Substitutions in a minibinder against a DUF3870 protein

The target is a DUF3870 domain-containing protein from Eubacteriales: MIRSASQRAKGAGGYMSDFPSGAICVVGLAKVANQNPIHSVHRALAGSFIVDPSSGLVYDVQFDTVCQITSDFLASLLIGLSLHTDLEEMISRVQSRYFGDSRRAITVILRDVAARLRECQGGGYN

The starting binder has 71 residues: SMENMPLNPQIIYNVYDRVMERPGVSEEVKEKARELMKKLSQYPPSSGFEDIDDPEIRKLMVEIMEELANQ

In silico complex, binder last:
Amino acid sequence: MIRSASQRAKGAGGYMSDFPSGAICVVGLAKVANQNPIHSVHRALAGSFIVDPSSGLVYDVQFDTVCQITSDFLASLLIGLSLHTDLEEMISRVQSRYFGDSRRAITVILRDVAARLRECQGGGYN
Amino acid sequence: SMENMPLNPQIIYNVYDRVMERPGVSEEVKEKARELMKKLSQYPPSSGFEDIDDPEIRKLMVEIMEELANQ
């Protein structure tokens, strides 16, 4: 069963219980290769990650792909992994299981978000 | 609680594998992960991407994720 956007929006009314204290949002951007006369539709792909900055643990992620099923599938590959220790596994999963025009863009986003997360940890994180 | 976090068998497997592979994870967290897999095994086989709407499974996932983040 494919989860609809309305199912993901269902809430209990309590805003402060959505994610653990200290979670941050890190956004990555990358260009998609295909060109269209309507440029605003295909200029960039964004991926928004809700993560624990210390462990790199991904609590949630959404790419702004055209089809929600695509965004949900990609999220399922990445949630529960760590941007600090599992980056190459994340990339490997995308490359082996997702065959769309934005595949390379997603890889770029993953590397960008991981680098930004290390920058939030003071840039000197080993 | 993380009410908006997506929850399906694939995500549960992601977390289980990390709990069991990572050195230094407490026995308490490993036991929760084993209980999680026991509860998941009561569901019929599926594609792994179908939403799980089970409060007990969600509670265990939240507890495990919080412990992993604090490690």

On the target, the site runs from helical D72, F73 and S76 through a loop bearing I79, G80 and L81 to charged D86 and R93. Target F19, P20, L57 and Y59 offer further nonpolar surface. The binder meets this site with its N-terminal loop, its first and third helices, and the loop carrying F49. All structures here are computed, and every effect on binding is judged from those models rather than measured. Each candidate is built on the baseline, the best design so far.

Predicted affinity after P6I/D51E is greatly improved. Binder P6 lies against target R3, D60 and I79, whereas I6 rests on target D72. Binder M5 now reaches target I79 and binder N14 reaches target L81, while binder M65 leaves target G80. Position 51 has no stable partner before or after. I suspect that removing proline lets the loop settle differently, though the two substitutions are not separated. Both enter the baseline.

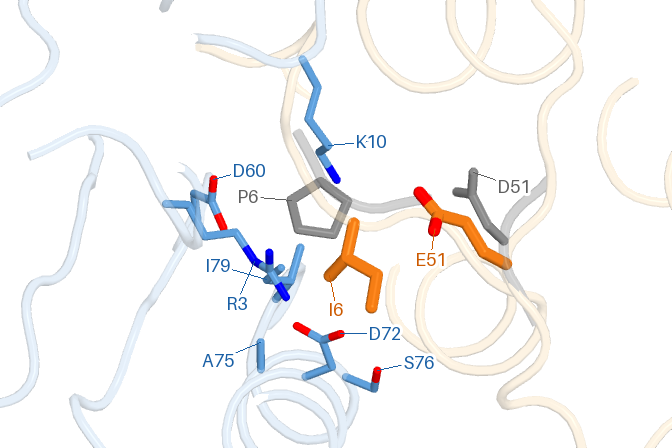
P6I/D51E near target R3, D60, D72 and I79, with old side chains gray, new ones orange and target residues blue. Only one of the repeated predictions is pictured each time, with dashes for its possible hydrogen bonds; the description keeps to bonds found in a majority of the models.

Introduced into this baseline, N14L/R18K severely impairs predicted binding. In the binder's first helix, N14 hydrogen-bonds to target R93 and the backbone of target S76 and I79, while binder R18 forms a salt bridge with target D86. The candidate cannot be placed reliably. A leucine side chain cannot hydrogen-bond, which is a plausible cause, although the shorter lysine may contribute.

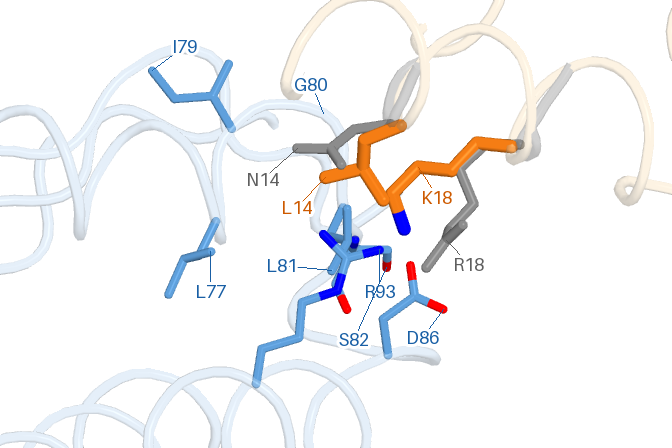
N14L/R18K laid onto the baseline pose, beside target I79, L81, D86 and R93.

In a word, the prediction for I6V/L68Y is worse, and by a long way. No convincing complex emerges. Valine shortens the side chain resting on target D72, and tyrosine adds bulk in the third helix, where binder L68 only grazes target L57. Either could be responsible.

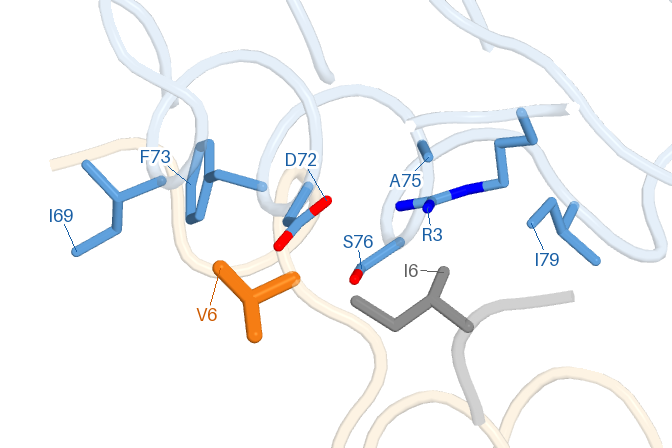
I6V laid onto the baseline pose, near target D72, F73 and S76.

According to the model, I6Y/R18E sharply decreases binding. With no trustworthy arrangement to inspect, I can only reason from the baseline. Glutamate would face target D86 with a like charge in place of a salt bridge, and tyrosine may fit poorly beside target D72.

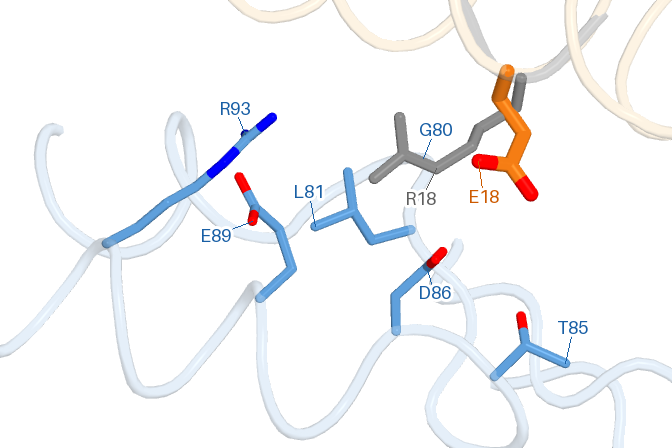
R18E overlaid on the baseline pose, with target L81, D86, E89 and R93.

As a result of M5I/N14D, expected affinity falls steeply. The binder loses its defined position. Its M5 normally lies across target D60 and I79, which branched isoleucine may not span. Aspartate at 14 keeps roughly the shape of asparagine but lacks the amide that can donate hydrogen bonds to the target backbone.

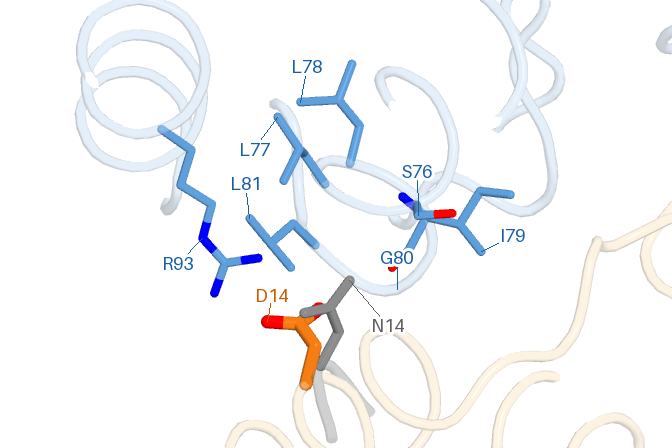
N14D laid onto the baseline pose, among target S76, I79, G80 and R93.

Computed affinity after I6L/E51K is much reduced. Leucine moves the branch point of the side chain meeting target D72, and lysine reverses the charge at a binder loop position with no lasting target contact. The resulting complex is uncertain, and the baseline contacts do not explain so large a loss.

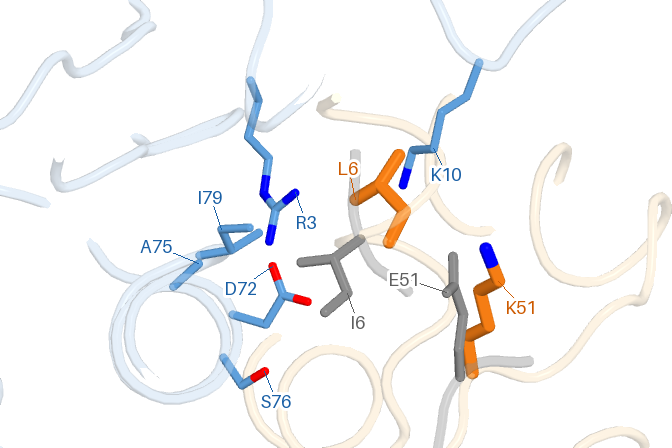
I6L/E51K superimposed on the baseline pose, near target R3, K10 and D72.

In this binder, Q10T/E66V improves predicted binding. Binder T10, in the first helix, sits against target S76 as glutamine does, and V66, in the third, keeps the contact with target P20. Binder N14 also gains target G80. Valine may suit the nonpolar proline ring better than glutamate, but the gain belongs to the pair, and both substitutions join the baseline.

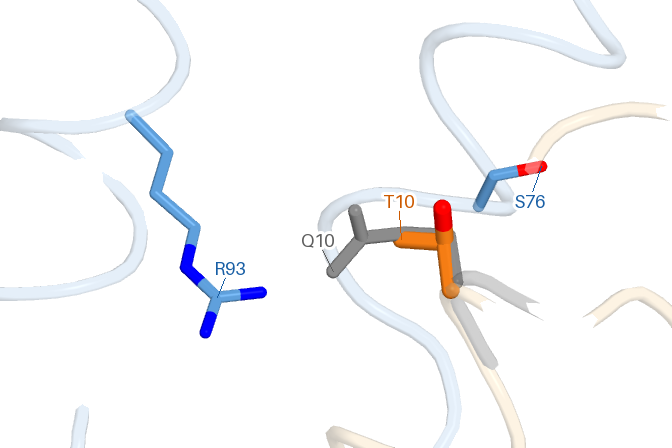
Q10T with target S76 and R93.

My short reading of the prediction for T10Y/A69Y is much worse. Both positions hold small side chains in the baseline, T10 against target S76 and A69 against target D52 and L57. The candidate finds no dependable placement, perhaps because one or both spots lack room for an aromatic ring.

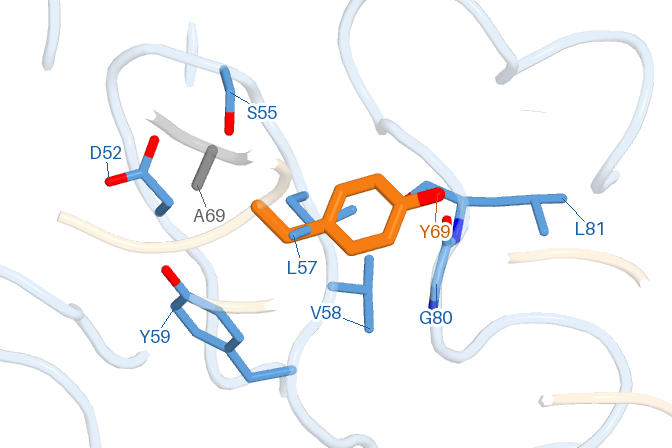
A69Y laid onto the baseline pose, beside target D52, L57 and Y59.

The model has E3D/A69Q greatly decreasing binding. How this candidate would sit is unresolved. Binder E3 has no regular partner, so my suspicion falls on the longer, polar glutamine replacing alanine against target D52 and L57. That would fit the tyrosine result, though neither change is tested alone.

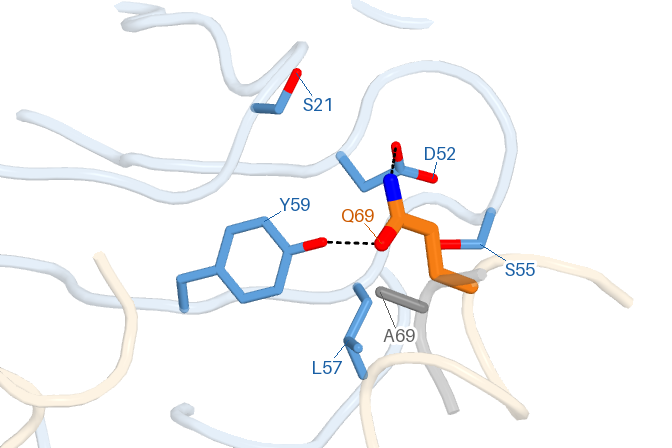
A69Q with target D52, S55, L57 and Y59.

With M2R/F49L, predicted affinity drops heavily. In the baseline, binder M2 nestles against target F19, P20 and Y59, and binder F49 against target F73 and S76. Arginine brings charge to a nonpolar patch, and leucine gives up an aromatic pairing. Either might explain why no clear binding mode remains.

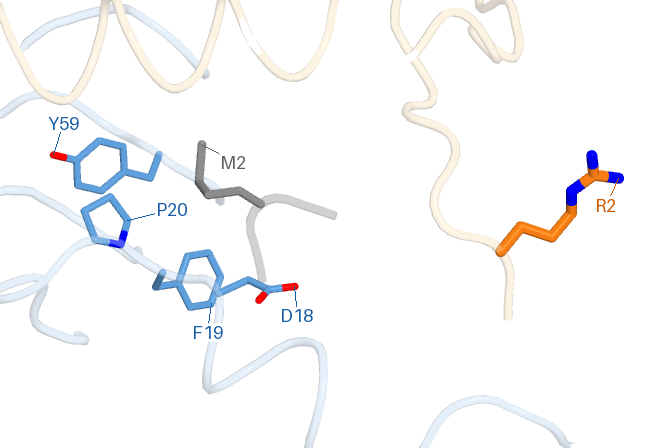
M2R overlaid on the baseline pose, against target D18, F19, P20 and Y59.

Modelled affinity after E3I/R18E is far lower. Isoleucine goes into a binder loop position that holds no steady contact, while glutamate again removes the salt bridge to target D86. Both candidates carrying R18E lack a reliable pose despite different accompanying substitutions, which strengthens the case against an acid here.

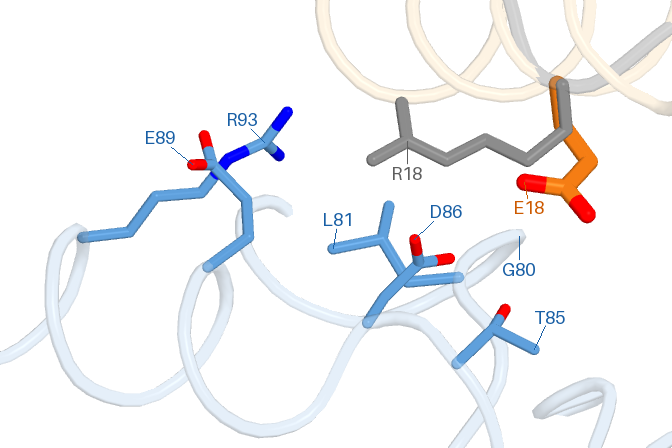
R18E laid onto the baseline pose, near target L81, D86 and E89.

Built into the baseline, E3N/I11N is predicted to impair binding badly. Binder N3 merely brushes target G14. Binder N11 still meets target S76 and I79, but a polar amide is probably a poor replacement for isoleucine against I79. Along the same helix, N14 gains a hydrogen bond to the backbone of target L77, while binder R18 moves away from target L81 and R93.

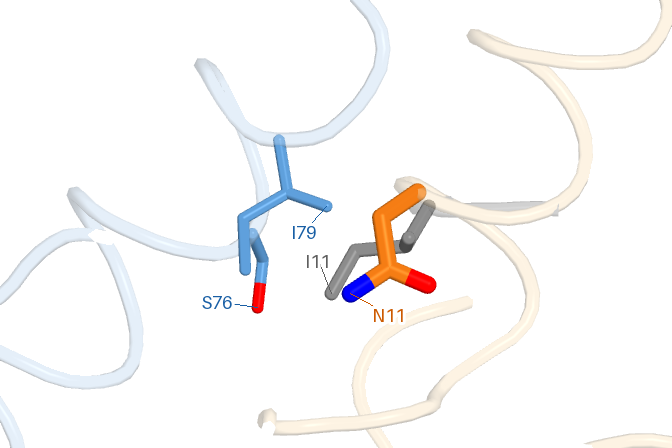
I11N against target S76 and I79.

Summed up briefly, M2L/L68A is computed to be far worse. Leucine reshapes the side chain lying on target F19, P20 and Y59, and alanine trims one that hardly reaches target L57. The model cannot settle on a complex. Binder L68 might support the binder's own fold, but the target contacts cannot tell us that.

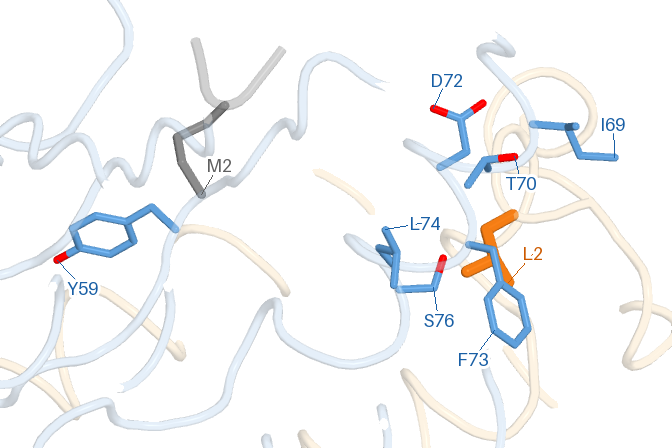
M2L laid onto the baseline pose, with target Y59, D72, F73 and S76.

According to the predicted structure, N4F/M65L decreases binding substantially. Binder N4 has no consistent partner, but F4 lands on target F19, P20 and Y59, and binder M2 loses its hold on F19 and Y59. Binder L65 retains target Y59, while binder N14 loses target G80 and binder R18 adds packing against target D86. The new ring seems to compete with methionine for a patch already occupied.

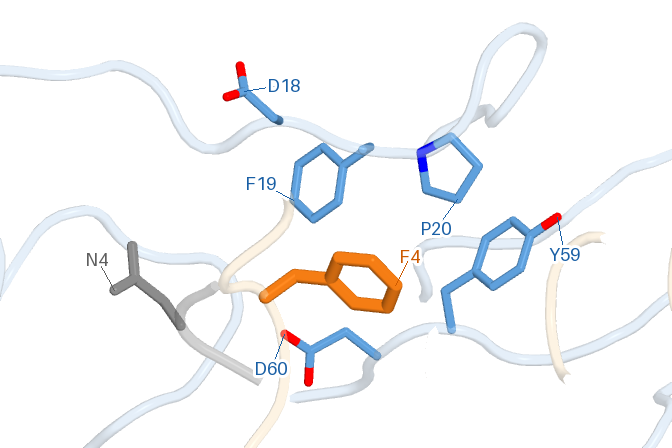
N4F near target F19, P20 and Y59, with the old binder laid onto the new pose.

As a result of M2L/M5I, modelled affinity decreases greatly. Binder L2 keeps target F19, P20 and Y59, while binder I5 keeps target D60 but loses I79. New packing of binder R18 on target D86 and binder A69 on target Y59 does not compensate. Each substitution has now fared poorly in two pairings, suggesting that methionine's reach and flexibility matter in this loop.

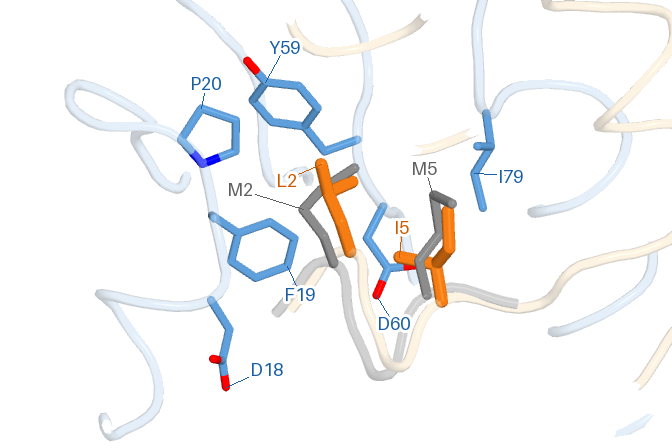
M2L/M5I with target F19, P20, Y59, D60 and I79.

Expected affinity after I6K/N14D is sharply reduced. Lysine could in principle pair with target D72, where isoleucine rests, but there is no credible pose to show it. As before, aspartate would give up the amide that binder N14 presents to the backbone of target S76 and I79, a likely liability.

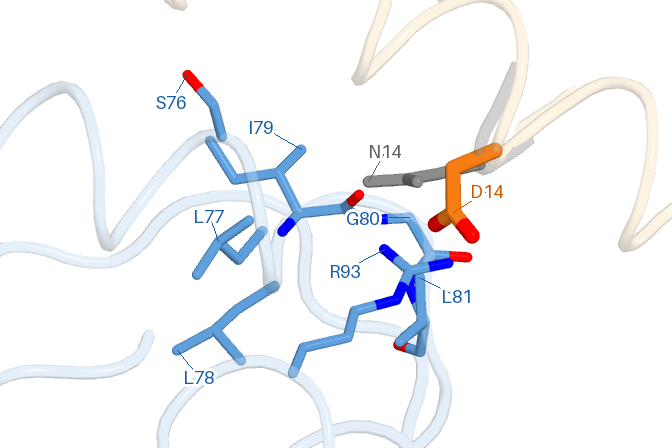
N14D superimposed on the baseline pose, beside target S76, I79, L81 and R93.

When introduced into the baseline, M2I/N4D strongly impairs computed binding. Binder I2 keeps target P20 and Y59 and makes a backbone-to-backbone hydrogen bond with target D18, but loses target F19. Binder D4 only skims target G14. Binder M5 also leaves target D60, and binder R18 leaves target L81 and R93, so changes in the loop may unsettle the wider interface.

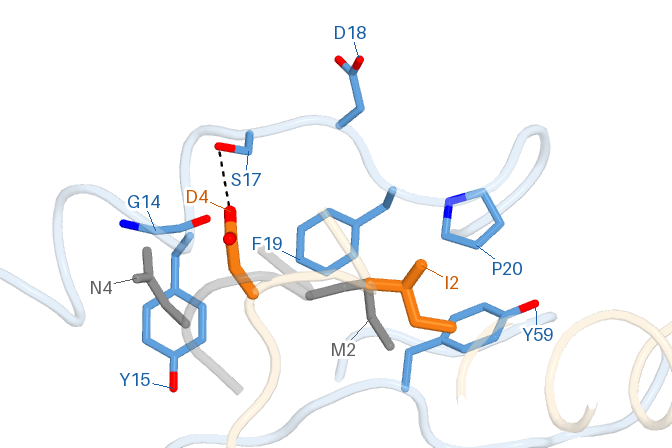
M2I/N4D with target G14, D18, F19, P20 and Y59.

The best design overall carries P6I/Q10T/D51E/E66V and is predicted to bind far better than the start, with a confidently modelled interface: SMENMILNPTIIYNVYDRVMERPGVSEEVKEKARELMKKLSQYPPSSGFEEIDDPEIRKLMVEIMVELANQ

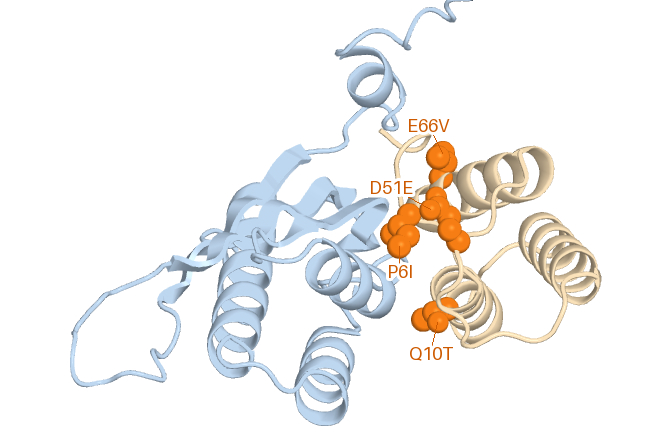
The final complex, with the target pale blue, the binder pale orange and side chains that differ from the start as orange spheres.

Because every substitution comes paired with another, the preferences at single positions are inferences. In the binder's N-terminal loop, the predictions favor methionine at 2 for target F19, P20 and Y59, methionine at 5 for target D60 and I79, and isoleucine at 6 beside target D72. Around target S76, the favored design has a hydrogen bond from N8, compact T10, nonpolar I11 and aromatic F49. It keeps an amide at binder position 14 for the target backbone and R93, and arginine at 18 for target D86. Its third helix offers M65 to target Y59, V66 to target P20, and small A69 to target D52 and L57. Binder E51 is carried along without an evident interface role.

The predictions argue against an acid at binder position 18, losing the amide at 14, a polar residue at 11, larger side chains at 69, and an aromatic ring at 4 that competes with M2. They also counsel caution with seemingly conservative exchanges at 2, 5 and 6, where side-chain shape appears to matter as well as nonpolar character.